Changes to a nanobody against a bacterial acyltransferase

The target was a bacterial phospholipid/glycerol acyltransferase domain-containing protein.

Target sequence: MDVLFFRKINMKKIIGKYLLKLLGWKLKIHGDPKVLDRCILVVAPHTHNDEYLLGNFAFWQLGKPLKIIIKDAHTKAWYGGIVKALGGIGIDRSQRNDLVNFVANEFKKEDFALVITPEGTRSFVEKWRKGFYHMAMTAKVPIVLAAGDFKTKTIYLGYHLPYEKYSTMSYEEILDDFRNYFIAHEIHPKVKENWNPNFQ

Starting nanobody, numbered sequentially along the chain: EVQLVESGGGLVQPGGSLRLSCTASGMTNKPDVMGWYRQAPGNQRELAATINKKGFAVYADSVKGRFTISRDKNTVYLQMNSLKPEDTAVYYCHLIQVGKFFALLYYWGQGTQVTVSS

Co-folded model of the target and the binder:
Amino acid sequence: MDVLFFRKINMKKIIGKYLLKLLGWKLKIHGDPKVLDRCILVVAPHTHNDEYLLGNFAFWQLGKPLKIIIKDAHTKAWYGGIVKALGGIGIDRSQRNDLVNFVANEFKKEDFALVITPEGTRSFVEKWRKGFYHMAMTAKVPIVLAAGDFKTKTIYLGYHLPYEKYSTMSYEEILDDFRNYFIAHEIHPKVKENWNPNFQ
Amino acid sequence: EVQLVESGGGLVQPGGSLRLSCTASGMTNKPDVMGWYRQAPGNQRELAATINKKGFAVYADSVKGRFTISRDKNTVYLQMNSLKPEDTAVYYCHLIQVGKFFALLYYWGQGTQVTVSS
């Protein structure tokens, strides 16, 4: 007889896999996927909302928890149970003012990948926001890249800098390493005009 | 062991042109990324241009439209046109190989001086 308690655990994996396949997307893991259990997940390029959707399907397929910070109004609304089920962590105004410590405390409670879009918008920017770096430094978790190549419809996950490495690098050196990753793998965003491959 | 041999630097008048070249040897595979960084006196090293093995190129804003990067096998070229005194720097050839576990392996040349005299 089948092991029935594993069916609920595997339902999201099956759904995530078929949704990615239906959309024509492939998942490629660069390195050890265990790093995705507990990390700051830097999603870039971020030129369209599709990247977050595809990231959720990829993490469903992997059976790993993915979370994003959102205004607590969404978690407290009538649809808030759905928002929380999709990884929304609600914050109020005071928690927004001390987001780095809030994030560090959440990592003390459980393991997850926290989505950060350092571009801050889906439009072209010259500079990335440093929040992901400060969050990672304080929580002492790996910084992991998640990139969607819209030309090949491939999600790249797992390229990372562990705490022991990035804690000895300048912020500029970290960004240069990421820029070189995007160039080496020729990452094509959905909206080319909105991506700055020479971000600062 | 990987070696990078640079050439083509020198002294040129403003508005002039130079072509830098850099050949990589000691590689078992085609380099994943090749490019040029530059460092002016008193400044930090900065990107000038990079290009991957499929020809996808990225330029610093300060050189767009004036510099053209290209590569042929293990050799990278930087055609520098409409040179300005601000382009005066040591230009370093740079190479990246994607290694095991997708680590980026960085290699650097010795540098070649480009001087644009006013």

Binding was never measured; all structures and outcomes here were computed predictions.

1. The first step made N52K, V98T, F102V and L104H in the binder. Asn52, in CDR2, had hydrogen-bonded to the backbone of target Ile183. In CDR3, Val98 had grazed target Ala184 and His185, Phe102 had rested on His30, and Leu104 had lain against Tyr159, Asn180 and Tyr181. Predicted binding after these changes was much weaker, so the starting design remained the incumbent. No reliable pose emerged, leaving the cause unclear.

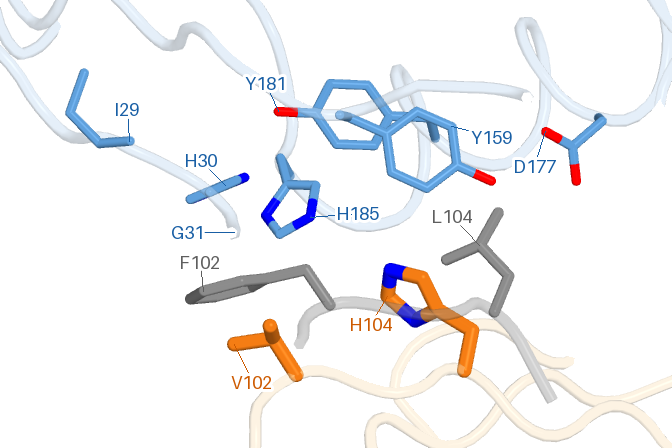
L104H and F102V overlaid on the earlier pose, with old side chains gray, new ones orange, and target residues including His30 and Tyr159 blue. These views use one predicted model apiece and draw its polar contacts as dashes; the text follows the consensus of the predictions, so the two can differ.

2. F56H, I96L, F102S and L104Y altered binder residues that had touched target Glu186, Asn180, His30 and the Tyr159 patch, respectively. As a result, computed affinity decreased sharply. The variant could not be placed with confidence. A ring at position 104 may have been too bulky, though neither step tested that alone.

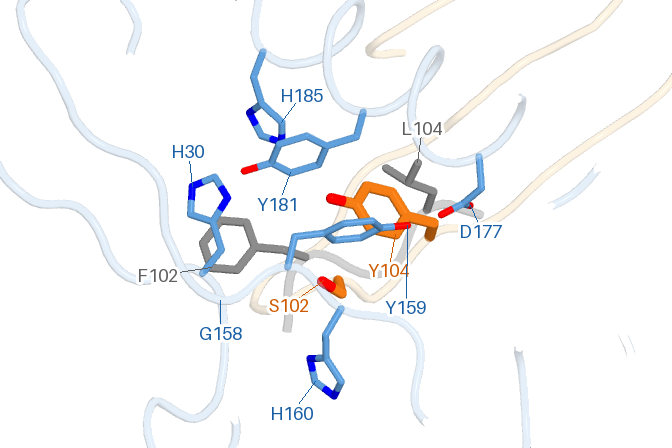
L104Y and F102S on the earlier pose, near target His30, Tyr159 and Tyr181.

3. K100E, F102S and L104S all fell in CDR3. Lys100 had lacked a steady partner, while Phe102 and Leu104 had covered target His30 and the Tyr159 patch. The predicted outcome against the incumbent was a loss. Glu100 and Ser102 formed backbone hydrogen bonds with target His30 and Tyr159, respectively, and Ser104 bonded to Tyr159 and Asp177, but framework Tyr37 stopped packing against target Asp176. The new bonds perhaps failed to repay the removal of two large hydrophobic side chains.

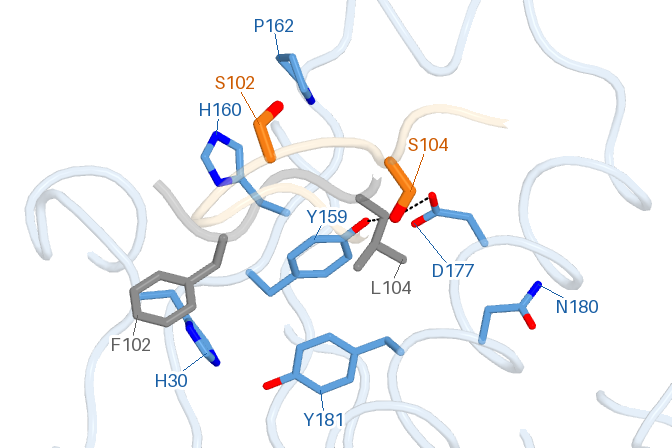
L104S and F102S beside target His30, Tyr159 and Asp177.

4. N52I, V98G and F102Y changed the binder residues that had bonded to target Ile183, brushed Ala184 and His185, and leaned on His30. Modelled binding afterwards was far weaker. There was no dependable pose to inspect, but isoleucine could not have supplied asparagine's side-chain hydrogen bond.

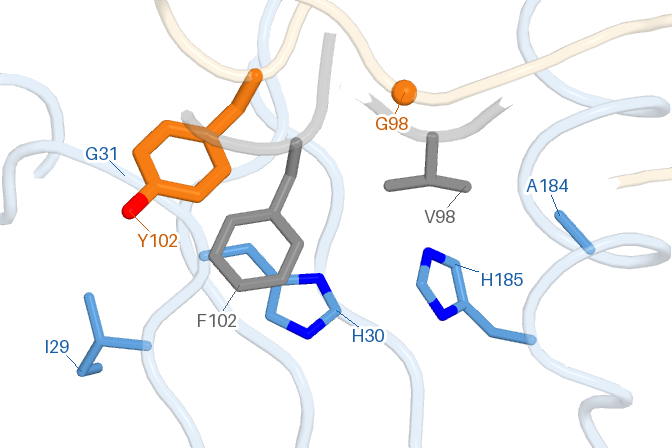
F102Y and V98G on the earlier pose, near target His30, Ala184 and His185.

5. This step combined I96F, G99F, F102S and L104S. Ile96 had touched target Asn180, Gly99 had made no lasting contact, and the other two had covered His30 and the Tyr159 patch. Predicted affinity increased, and the variant became the incumbent. Phe96 spread across target Asp177, Asn180 and Tyr181, and Phe99 made a backbone hydrogen bond to His30, which Ser102 only grazed. Ser104 hydrogen-bonded to target Tyr159 and Asp177. Both serines had appeared in step 3, so the phenylalanines plausibly made the difference, although K100E was also absent here.

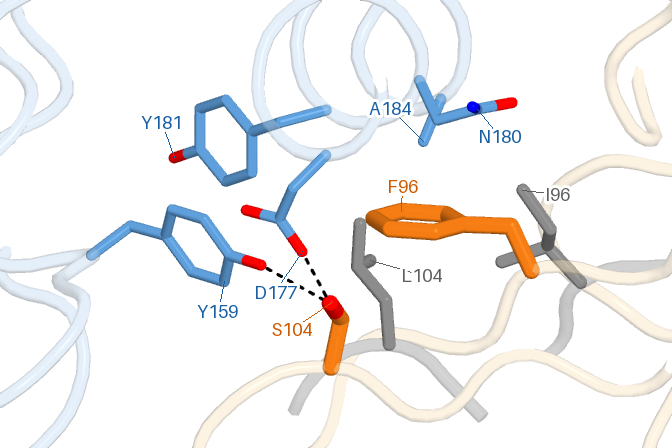
L104S and I96F among target Tyr159, Asp177, Asn180 and Tyr181.

6. Next came T50I, F96L and A103P. Thr50 had skimmed target Ile183, Phe96 had lain along the target helix around Asn180, and Ala103 had touched target Lys165. Against the new incumbent, the computed outcome was a heavy loss, with no trustworthy pose. Leucine may have covered less of the helix, or proline may have distorted CDR3.

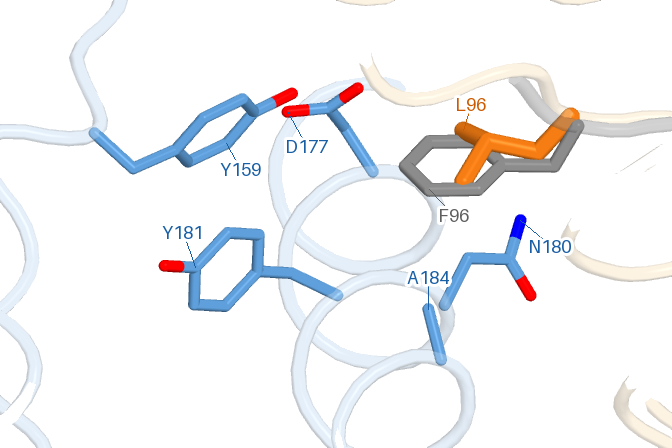
F96L beside target Asp177, Asn180 and Tyr181.

7. The changes were N52D, F99L, A103I and Y106W. Asn52 and Phe99 had bonded to target Ile183 and His30, Ala103 had met Lys165, and Tyr106 had bonded to the target backbone at Asp176 and Asp177. Binding was predicted to be much weaker, and the pose was uncertain. One possible cause was that aspartate, unlike asparagine, normally has no side-chain hydrogen to donate to a backbone carbonyl.

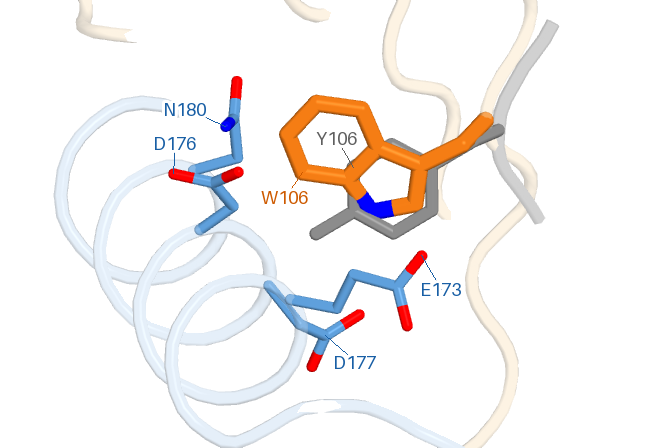
Y106W beside target Glu173, Asp176 and Asp177.

8. K54R and F56L in CDR2 accompanied Y106H in CDR3. Lys54 had barely reached target Glu186, Phe56 had rested on it, and Tyr106 had engaged target Asp176 and Asp177. As a result, modelled affinity increased, and all three changes were carried forward. Arg54, Leu56 and Asn52 packed against target Glu186, His106 hydrogen-bonded to Asp177, and Ser104 gained a backbone bond to Lys165. Arginine and histidine probably suited these acidic partners, though no change was isolated.

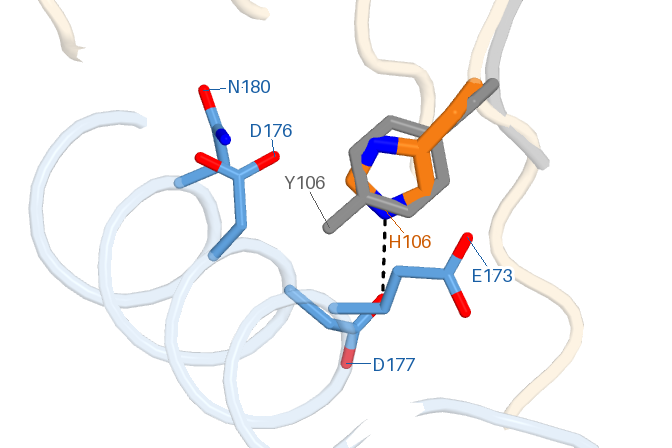
Y106H beside target Asp176, Asp177 and Asn180.

9. This step made R54F, F96I, S102R and S104T. The old residues had, in order, touched target Glu186, covered the helix, grazed His30, and bonded to Tyr159, Asp177 and Lys165. The predicted outcome relative to the incumbent was a large loss. No convincing pose was found; giving up both the charge near target Glu186 and the ring on the helix may have been costly.

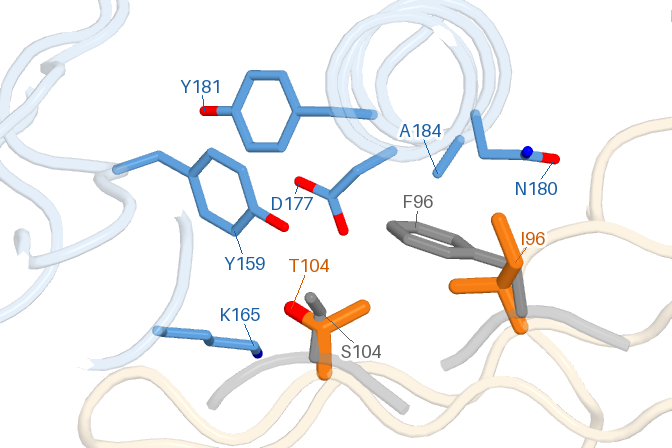
F96I and S104T on the earlier pose, near target Tyr159, Asp177 and Tyr181.

10. F96A, K100P, S104A and H106N reworked CDR3. Phe96 had covered the target helix, Lys100 had brushed His30, and Ser104 and His106 had both bonded to target Asp177. Computed binding afterwards was far weaker. Ala96 had no stable contact, Ala104 and Asn106 scarcely reached the target, and Tyr37 lost its bond to target Asp176. New packing by Pro100 on target His30 apparently could not compensate.

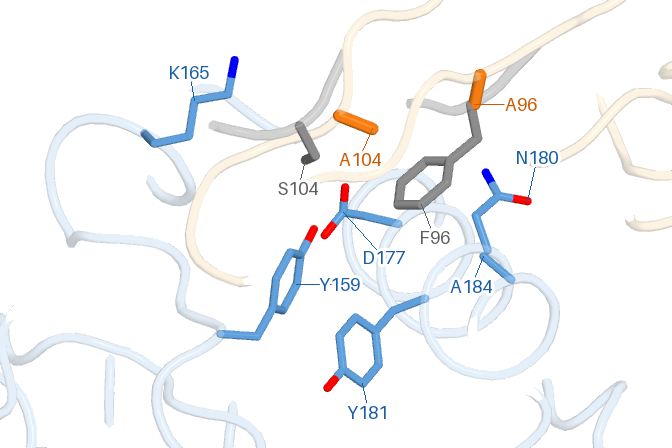
S104A and F96A beside target Tyr159, Asp177 and Asn180.

11. V33Y, V58I and F99N spanned all three CDRs. Val33 had sat against target Ile183 and Ala184, Val58 against Ile183 and Pro197, and Phe99 had bonded to His30. Expected affinity fell steeply, and no pose could be trusted. Tyrosine may have been too large for the spot where valine met the helix.

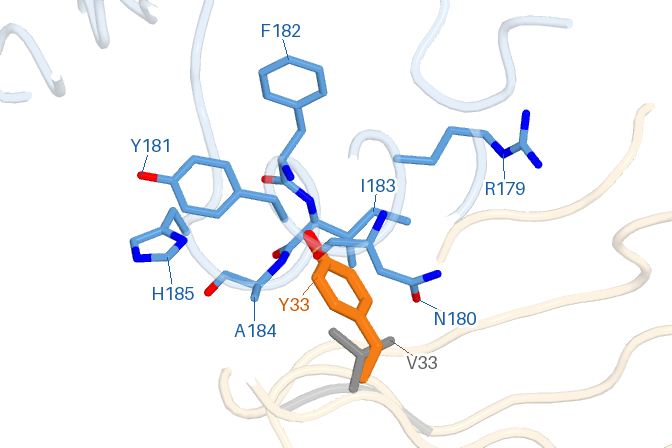
V33Y on the earlier pose, near target Asn180, Ile183 and Ala184.

12. T50L, F96Q and S104D followed. Thr50 had grazed target Asn180 and Ile183, while Phe96 and Ser104 had both engaged target Asp177 and nearby residues. Compared with the incumbent, the modelled outcome was a severe loss. The placement was unreliable, but Asp104 could have been repelled by target Asp177, and glutamine lacked the ring's flat surface.

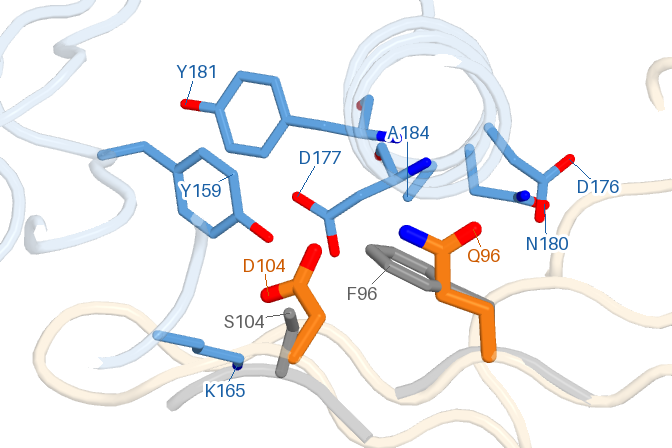
F96Q and S104D on the earlier pose, near target Tyr159, Asp177 and Tyr181.

13. S102H changed a binder serine that had only brushed target His30. Predicted binding was about the same, and the incumbent stayed. Histidine touched His30 just as lightly, suggesting that the larger side chain found little to hold.

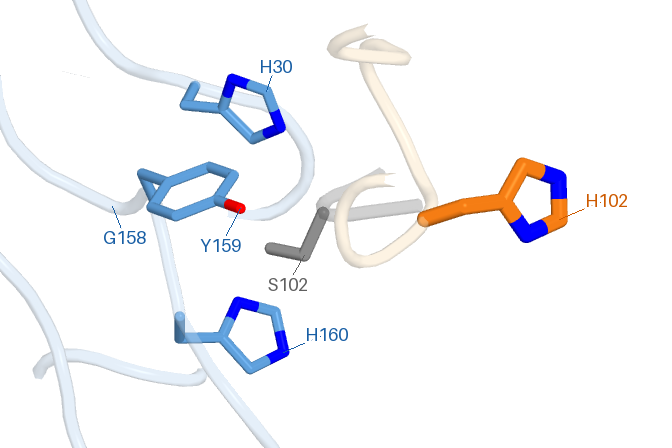
S102H beside target His30, Tyr159 and His160.

14. This step made L56D, Y59L, H94N and F96V. Leu56 had packed against target Glu186 and Phe96 against the helix; Tyr59 had skimmed target Asn198, and His94 had grazed Asp176 and Asn180. As a result, computed affinity dropped greatly, without a credible pose. An acid facing target Glu186 and a smaller side chain at position 96 were both plausible causes.

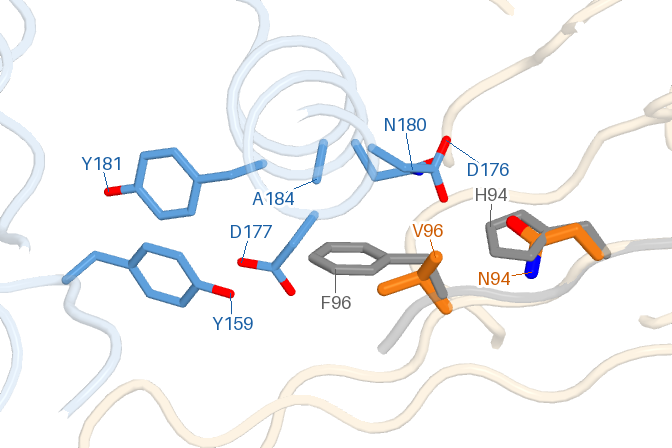
F96V and H94N on the earlier pose, near target Asp176, Asn180 and Tyr181.

15. N52Q, F96L, F99G and F101Y came together. Asn52 had bonded to target Ile183 and Glu186, and the three phenylalanines had met the target helix, His30 and Gly31, respectively. The predicted outcome against the incumbent was a large loss. Contacts could not be assigned, but glutamine's extra length may have misplaced the amide, and glycine may have loosened CDR3.

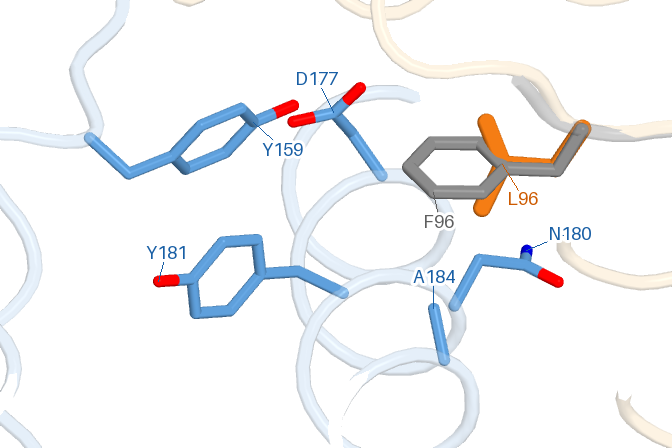
F96L on the earlier pose, near target Asp177, Asn180 and Tyr181.

16. The changes were V33I, V58G, F101Y and S104K. Both valines had touched target Ile183, Phe101 had rested on Gly31, and Ser104 had bonded to Tyr159, Asp177 and Lys165. Modelled binding afterwards was much weaker, and the pose was unresolved. Lysine was perhaps too long for serine's site, despite the nearby acid, and glycine left no side chain to meet target Ile183.

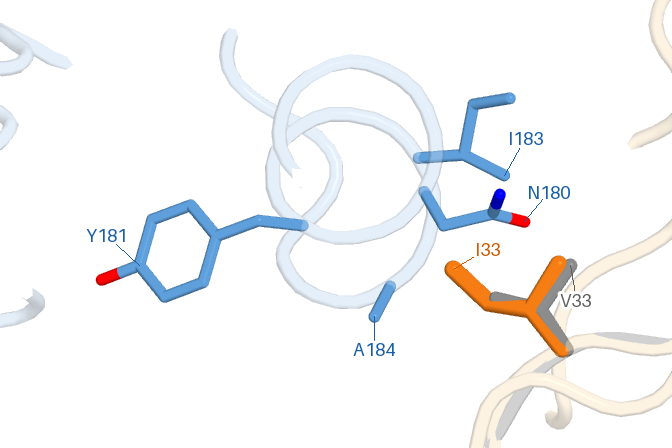
V33I on the earlier pose, near target Ile183 and Ala184.

17. F101E replaced the CDR3 ring that had rested on target Gly31. As a result, predicted affinity increased, and the variant became the incumbent. Glu101 packed against target His30 and hydrogen-bonded to the Gly31 backbone. Ser102 also settled against His30 and formed a backbone-to-backbone bond with target His160, while Phe96 and Val98 lost packing on target Asp177 and Tyr159, respectively. This lone change earned the credit, probably because a polar side chain suited the target loop's backbone.

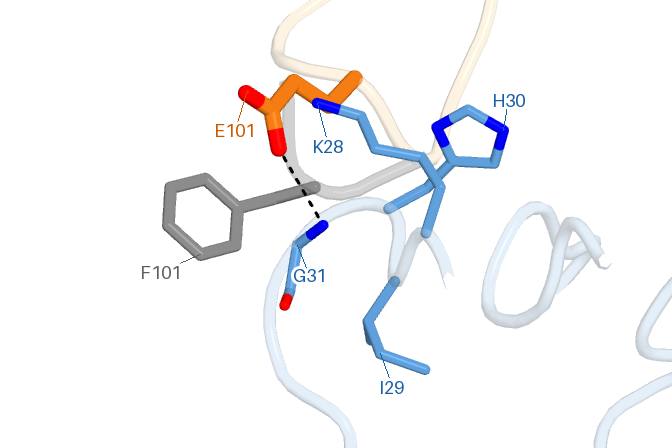
F101E near target His30 and Gly31, with the old binder laid onto the new pose.

18. V33P, N52L, L56Y and F96W were made together. Val33 had touched target Ile183 and Ala184, Asn52 had bonded to Ile183 and Glu186, Leu56 had met Glu186, and Phe96 had covered Asn180, Tyr181 and Ala184. The computed outcome against the incumbent was a heavy loss. The binder shifted: Pro33 lay on the target helix, but Leu52 only grazed Ala184, and Tyr56 and Trp96 had no steady partners. Binder Tyr37, Arg54 and Glu101 also lost contacts. Larger rings and the missing Asn52 bonds may together have displaced it.

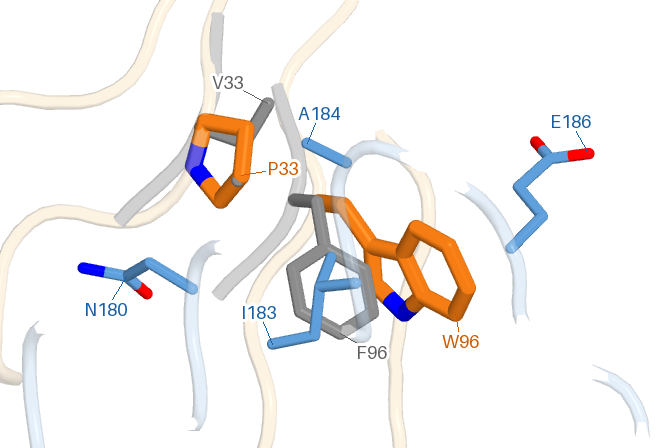
F96W and V33P near target Asn180, Ile183 and Ala184, with the old binder laid onto the new pose.

The best design came from step 17 and was predicted to bind far better than the start. It carried K54R, F56L, I96F, G99F, F101E, F102S, L104S and Y106H.

Final sequence: EVQLVESGGGLVQPGGSLRLSCTASGMTNKPDVMGWYRQAPGNQRELAATINKRGLAVYADSVKGRFTISRDKNTVYLQMNSLKPEDTAVYYCHLFQVFKESASLHYWGQGTQVTVSS

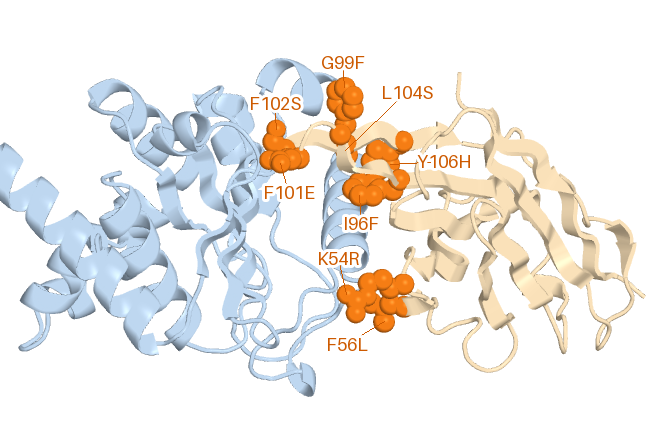
The final complex, with the target pale blue, the binder pale orange, and side chains differing from the start as orange spheres.

Along the target helix, the predictions favored closely fitted hydrophobic side chains: binder Phe96 on Asn180, Tyr181 and Ala184, and compact valines at 33 and 58 on Ile183. At the target's acids they favored hydrogen-bond donors: Tyr37 for Asp176, His106 and a small Ser104 for Asp177, and Asn52 and a salt-bridging Arg54 for Glu186, with Leu56 packed alongside. Asn52 also held the backbone of target Ile183, and Ser104 held Tyr159. At the target's loops they favored backbone bonds, from Glu101 to Gly31 and from Ser102 to His160.

The predictions disfavored every variant that replaced Asn52, Phe96 or Ser104, and those that put an acid in place of a residue facing target Asp177 or Glu186. Those changes always came with others, so these cautions remained inferences; only F101E was an improvement isolated to a single change.